Engineer: The site on this response regulator transcription factor from Jiella mixes greasy side chains with hydroxyls and charges. How does a binder cover the first without stranding the others away from water?

The target sequence: MGNFAEIPSVFCICRDTAERDCYVEYGRALVWQVWTSLDCDEATDELEIRTFDVLVIAGMVQNTLGATLLERIRNKPGPNQITPAILVVDHKNISEAAALGRRDHINIEHIEFGQMLMSSFRIIITGIIAGKIKESGSADRPAL

The starting minibinder: MSLSEEDKEFFKFRARVAKRAAELDPELVKENVEETIEYLKEEGNEKLLKYYEEYVKENFPFL

In silico complex, binder last:
Amino acid sequence: MGNFAEIPSVFCICRDTAERDCYVEYGRALVWQVWTSLDCDEATDELEIRTFDVLVIAGMVQNTLGATLLERIRNKPGPNQITPAILVVDHKNISEAAALGRRDHINIEHIEFGQMLMSSFRIIITGIIAGKIKESGSADRPAL
Amino acid sequence: MSLSEEDKEFFKFRARVAKRAAELDPELVKENVEETIEYLKEEGNEKLLKYYEEYVKENFPFL
């Protein structure tokens, strides 16, 4: 039994169209259910309707910090209140990424730096879904 | 020749992904390493590429 894995469902809140197009292509290549948004309100509305296996959130979306959007999702009951998240930051946000790693209530399972490669997308999301990747929720915080 | 701070951060995240792949399946390590090498070749970053290849040889000799 269990010869087929469930198809991952991933919601990607993207910085720009280039990042969105990458995740769309990754979803097509991996045959995964990848949803994307470039808009904070659109993303929030969708996340109140459907549960996803993993969230992928850009460090900045429409001039809002991705961490702030994630806090909003966590601060009220909803289908994605505890959905594990990947935060994708660039070099200008490295100090913010370190600060986020120290905040247990956000439940960020992985922080990616720069452009997320397709193999990283596959590996990290598979690991999170399998319960083999944990970076938060303990007294020991990852160093950058 | 030393790596830039940006290159060091990229390297740290790539190393972390490779180690996590090893916890799942050695074949995933190979896929990630090959894609990272391809990325670095396309970027033209020969210093970081050499550094990363040495890291891979030392830490994942089974590839």

Analyst: Two binder helices face that surface. Every structure and binding outcome here is computed, and none is measured.

Engineer: The binder's Ala21, in the first helix, rests against target Ile123. Verdict on tryptophan in place of Ala21?

Analyst: Predicted to be detrimental. No reliable bound arrangement emerges, perhaps because the indole needs more room than there is.

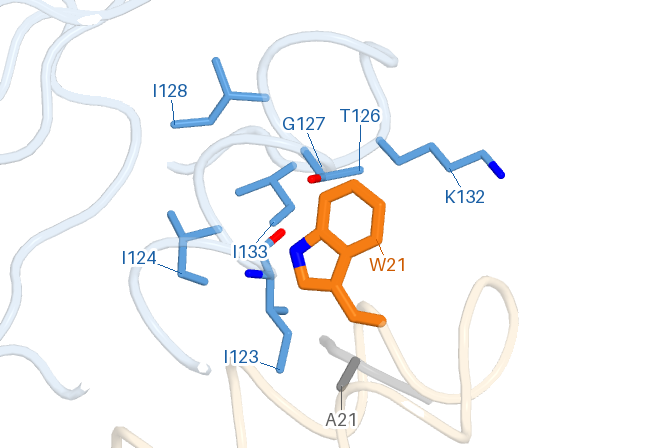
Tryptophan (orange) in place of Ala21 (gray), overlaid on the earlier pose, with target residues including Ile123 and Thr126 in blue. In every panel, a dashed line is a polar contact in that particular model; only those that persist from model to model count as bonds in the text.

Engineer: Is serine in place of Ala21, at that same contact, worth pursuing?

Analyst: No, it is predicted to bind worse, with no dependable pose. Even a small hydroxyl may be unwelcome against isoleucine.

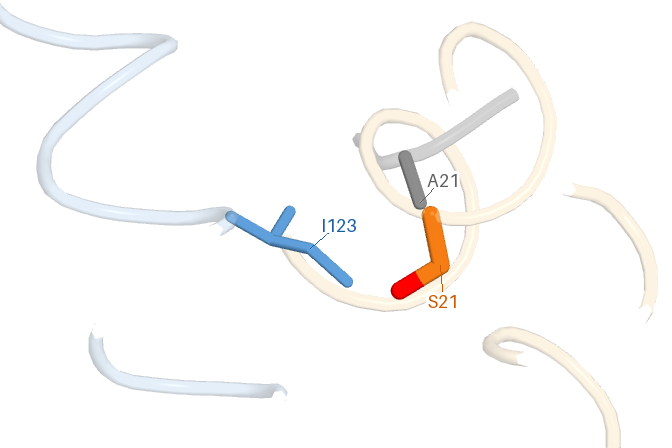
Serine in place of Ala21, beside target Ile123.

Engineer: Thr36, in the binder's second helix, grazes target Leu117. Does histidine in place of Thr36 make a weaker binder?

Analyst: Yes, weaker by prediction, and its placement is uncertain. The ring may fit poorly where compact threonine sits.

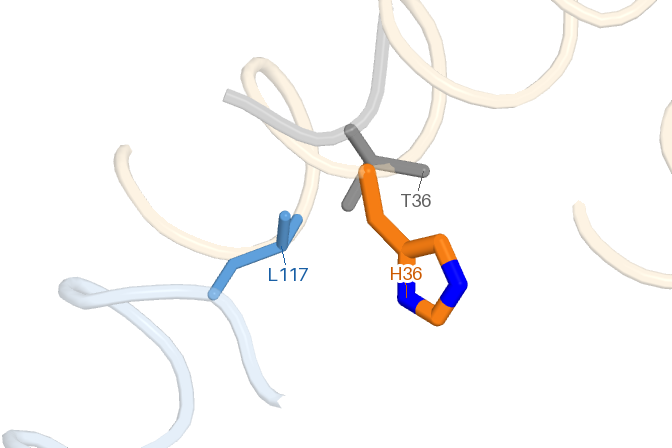
Histidine in place of Thr36, beside target Leu117.

Engineer: Should I expect aspartate in place of Thr36 to leave binding intact, or change it?

Analyst: Expect a change for the worse. No clear pose forms, possibly because a charge beside the target's leucine is costly.

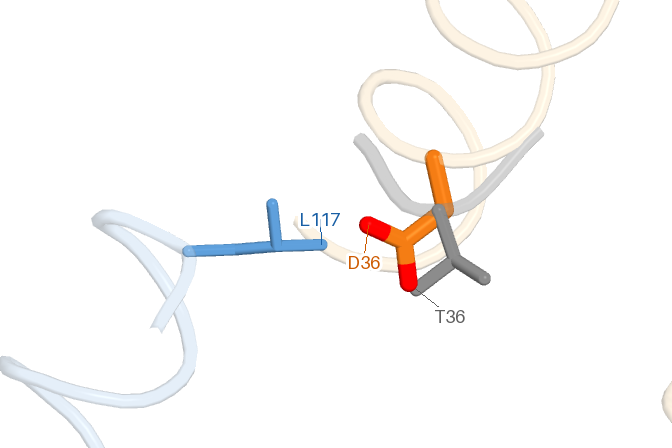
Aspartate in place of Thr36, overlaid on the earlier pose near target Leu117.

Engineer: Binder Lys12 touches target Leu144 and bonds to its backbone, while binder Arg14 engages target Glu112, Leu117 and Ser120. With arginine in place of Lys12 and tyrosine in place of Arg14, is binding stronger or weaker?

Analyst: Neither; it is predicted to be about equal. The binder shifts, its Arg12 finds no steady partner, and its Tyr14 meets target Ile123 and Ile124. New packing may offset the lost polar bonds.

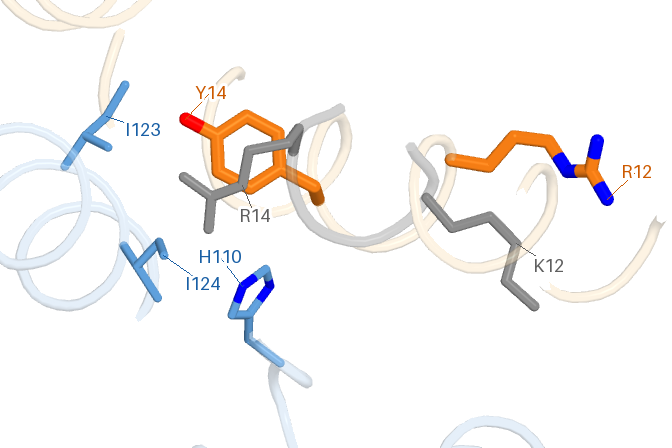
Tyrosine in place of Arg14 and arginine in place of Lys12, with target His110, Ile123 and Ile124 and the old binder overlaid on the new pose.

Engineer: Binder Arg20 forms a salt bridge with target Glu135. Will the target be bound less tightly with histidine in place of Arg20?

Analyst: Yes, less tightly in the prediction, with no settled pose. Shorter and mostly neutral, histidine probably loses the bridge without replacing it.

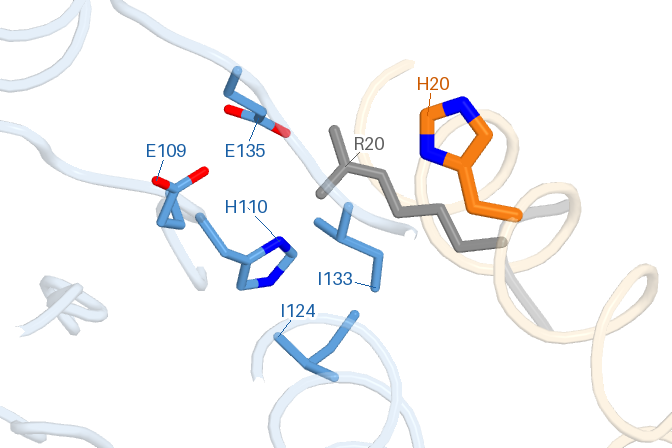
Histidine in place of Arg20, overlaid on the earlier pose near target Glu109 and Glu135.

Engineer: Binder Val17 and Leu28 touch target Ser120 and Ile123, respectively. Verdict on leucine in place of Val17 with tryptophan in place of Leu28?

Analyst: Neutral, as modelled. The leucine adds target Ile123 and Ile124, and the tryptophan reaches target Arg122 and Thr126. But the pose shifts and binder Arg14 loses its salt bridge, perhaps cancelling the gain.

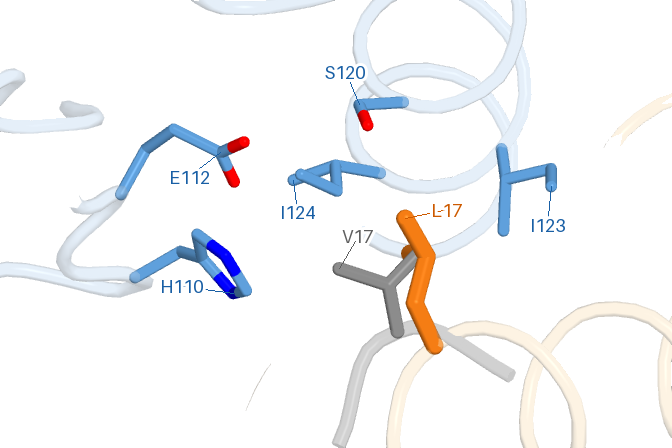
Leucine in place of Val17, near target Ser120, Ile123 and Ile124.

Engineer: Binder Asn32 hydrogen-bonds to target Ser119 and Ser120. Is histidine in place of Asn32 worth pursuing, along with phenylalanine in place of the salt-bridging Arg20?

Analyst: Not for binding, which is predicted to be about unchanged. The histidine keeps the bond to Ser119, and the phenylalanine lies against target Ile124 and Ile133. Nonpolar contact may repay the polar losses. The starting design remains the current lead.

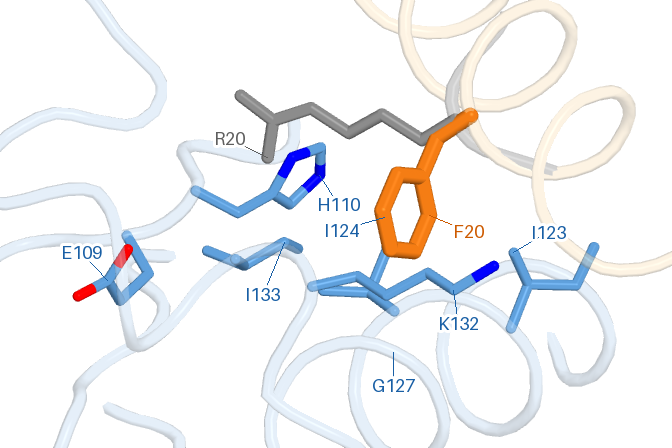
Phenylalanine in place of Arg20, near target Ile124 and Ile133.

Engineer: Binder Phe10 only brushes target Phe113. Does serine in place of Phe10 weaken binding?

Analyst: No, predicted binding is stronger, and this becomes the current lead. The serine hydrogen-bonds to the backbone of Phe113, and in a shifted pose binder Arg16 and Arg20 pair with target Glu109. A small donor seems to suit that backbone better than a bulky ring.

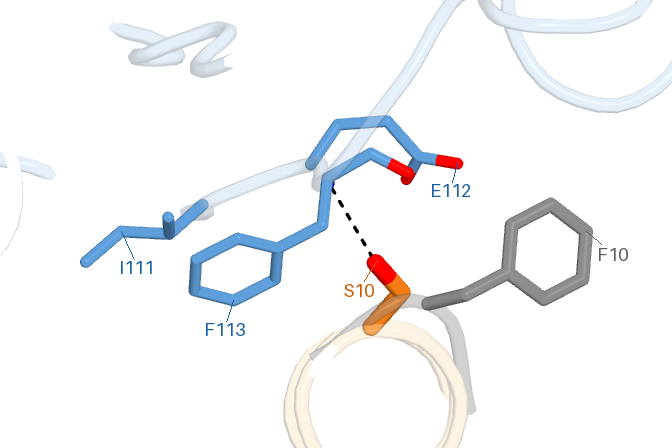
Serine in place of Phe10, near target Glu112 and Phe113, with the old binder overlaid on the new pose.

Engineer: Binder Glu43 has no lasting target contact. Should I expect isoleucine in place of Glu43 to leave the current lead's binding intact?

Analyst: No, expect it to be far worse. The isoleucine reaches target His91, but the binder moves and its first helix loses contacts with target Ile111 and Phe113. The new contact may favor a poorer pose.

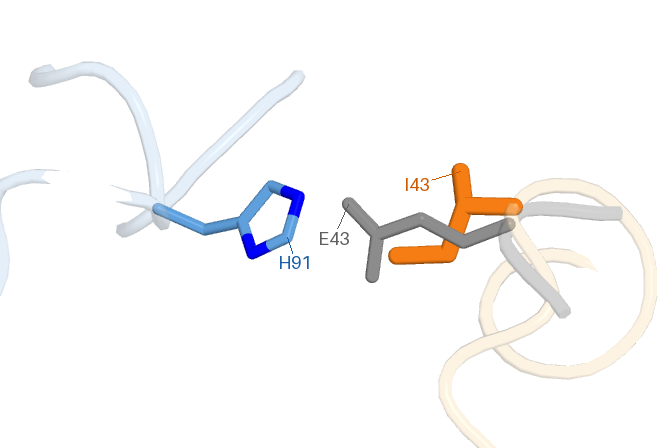
Isoleucine in place of Glu43, near target His91, with the old binder overlaid on the new pose.

Engineer: Binder Ala21 now touches target Ile123 and Thr126, and binder Val29 also meets Ile123. Stronger or weaker with phenylalanine in place of Ala21 and glutamate in place of Val29?

Analyst: Much weaker, by prediction, with no trustworthy pose. Crowding or a buried charge could be responsible; this design cannot separate them.

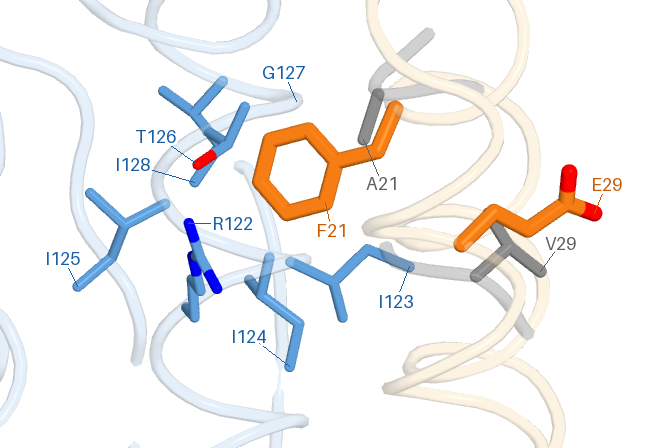
Phenylalanine in place of Ala21 and glutamate in place of Val29, overlaid on the earlier pose near target Ile123 and Thr126.

Engineer: Binder Glu23 pairs with target Lys134, and binder Glu35 bonds to the backbone and side chain of target Ser119. Will binding loosen with glutamine in place of Glu23 and arginine in place of Glu35?

Analyst: Yes, the computed loss is large, and the pose is unresolved. Glutamine lacks the charge and arginine cannot accept those hydrogen bonds, so either may contribute.

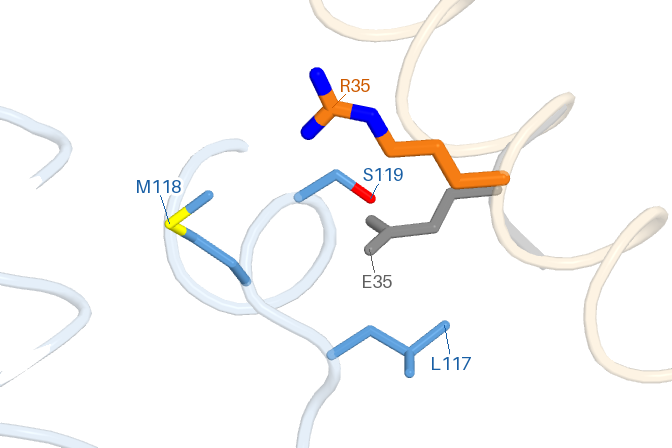
Arginine in place of Glu35, overlaid on the earlier pose near target Leu117, Met118 and Ser119.

Engineer: Verdict on valine in place of Ala21 alone, against target Ile123 and Thr126?

Analyst: Strongly detrimental in the prediction, with no convincing pose. Even modest branching appears too much for this space.

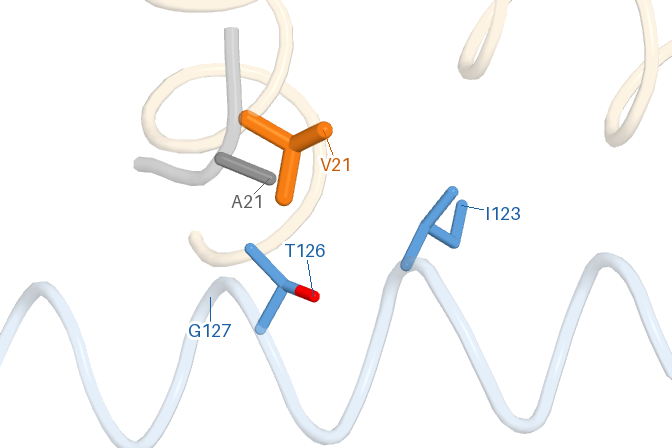
Valine in place of Ala21, near target Ile123, Thr126 and Gly127.

Engineer: Binder Asn32 still bonds to target Ser119 and Ser120. Is histidine in place of Asn32 worth pursuing by itself?

Analyst: No, it is predicted to bind far worse and finds no reliable placement. Asparagine probably fits the serines better. Histidine is tolerated in the earlier paired design, so its cost seems to depend on its surroundings.

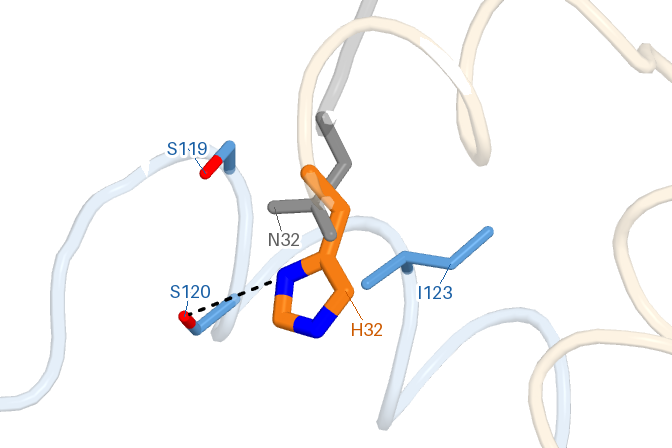
Histidine in place of Asn32, near target Ser119, Ser120 and Ile123.

Engineer: Binder Arg20 now bridges to target Glu109 and lies along target Gly127 and Gly131. Does isoleucine in place of Arg20 make a weaker binder?

Analyst: No, a stronger one as modelled, and it joins Ser10 in the current lead. The isoleucine covers target Gly127, Ala130 and Gly131. Nonpolar packing can apparently replace a salt bridge here, consistent with phenylalanine being tolerated and the more polar histidine faring worse.

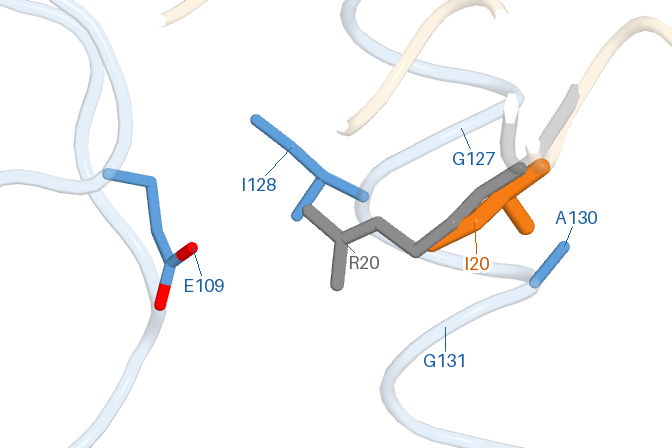
Isoleucine in place of Arg20, near target Gly127, Ala130 and Gly131.

Engineer: Binder Glu35 leans on target Leu117 while bonding to target Ser119. Should I expect isoleucine in place of Glu35 to change binding?

Analyst: Expect a large change for the worse. No firm pose remains, probably because a hydrocarbon cannot supply those hydrogen bonds.

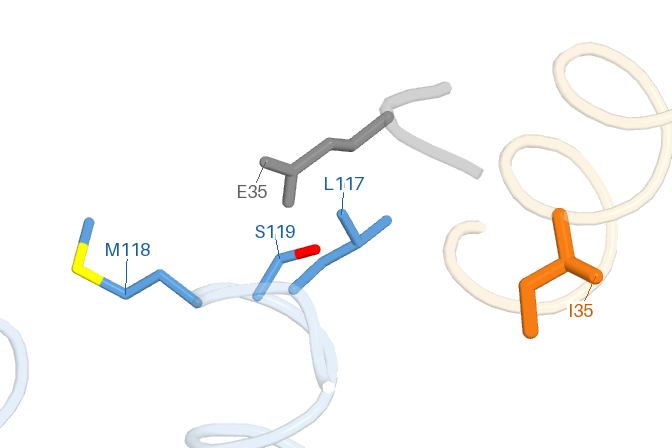
Isoleucine in place of Glu35, overlaid on the earlier pose near target Leu117 and Ser119.

Engineer: Binder Thr36 lightly contacts target Leu117 and Ser120. Stronger or weaker with proline in place of Thr36?

Analyst: Far weaker, by prediction, with no definite pose. Proline lacks a backbone amide hydrogen and may distort the helix carrying binder Asn32 and Glu35.

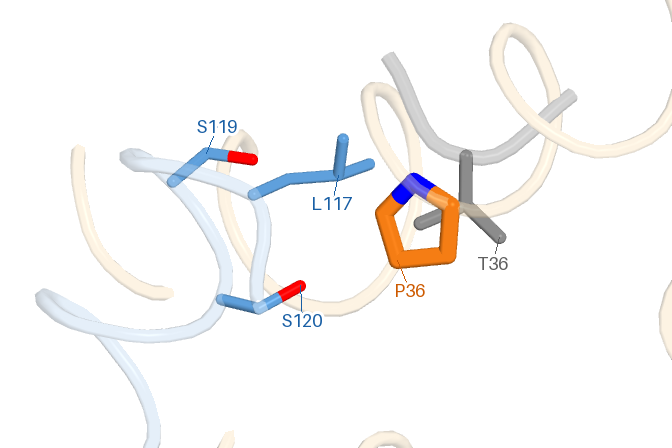
Proline in place of Thr36, overlaid on the earlier pose near target Leu117, Ser119 and Ser120.

Engineer: Binder Ala21 sits against target Ile123 and Thr126, and binder Tyr39 against target Leu117. Will the target be held less tightly with glycine in place of Ala21 and phenylalanine in place of Tyr39?

Analyst: No, more tightly in the prediction, so both are kept. The glycine just skims Ile123, the phenylalanine stays on Leu117, and a shift brings binder Val17 onto target Ser120 and Ile123. Removing a methyl may let the helix settle, but neither edit is isolated.

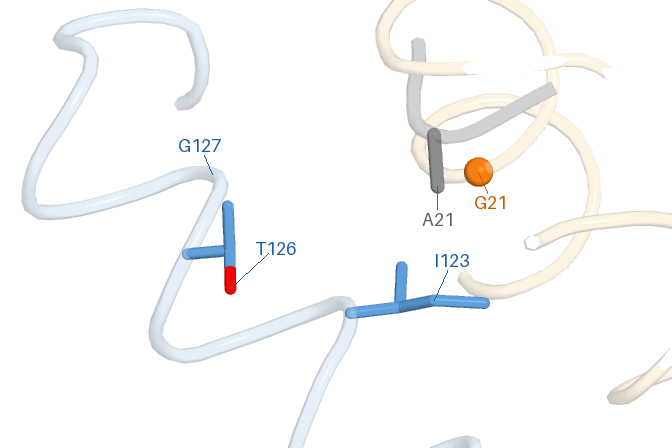
Glycine in place of Ala21, near target Ile123, Thr126 and Gly127.

Engineer: Which design is best overall?

Analyst: The one with Ser10, Ile20, Gly21 and Phe39, predicted to bind far better than the start, with a confidently modelled interface: MSLSEEDKESFKFRARVAKIGAELDPELVKENVEETIEFLKEEGNEKLLKYYEEYVKENFPFL

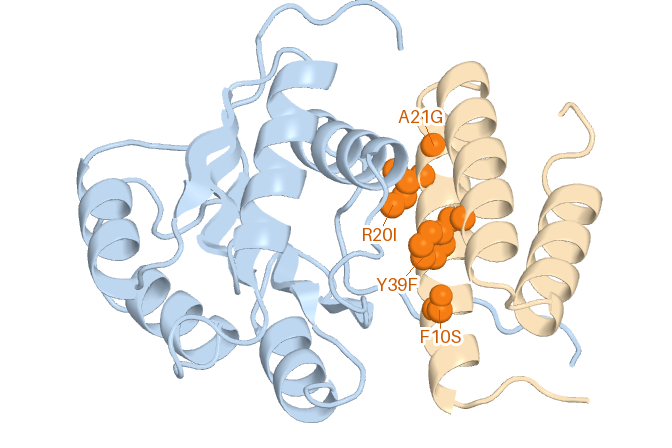
The final complex, with the target pale blue, the binder pale orange and the changed side chains as orange spheres.

Engineer: What does this target want from a binder?

Analyst: The predictions favor nonpolar side chains at binder positions 17, 20, 24 and 28 around target Ile123, with binder Phe13 on target Ile111 and binder Phe39 on target Leu117. Beside that packing, they favor binder Asn32 bonding to target Ser119 and Ser120, and binder Glu35 bonding to Ser119. Binder Arg16 and Glu31 supply opposite charges for target Glu109 and Arg122.

On the binder, they also prefer serine to phenylalanine at 10, though its hydrogen bond is not among the final contacts, and glycine or alanine at 21. They argue against anything larger at 21, isoleucine at 43, and replacing Asn32, Glu35 or Thr36.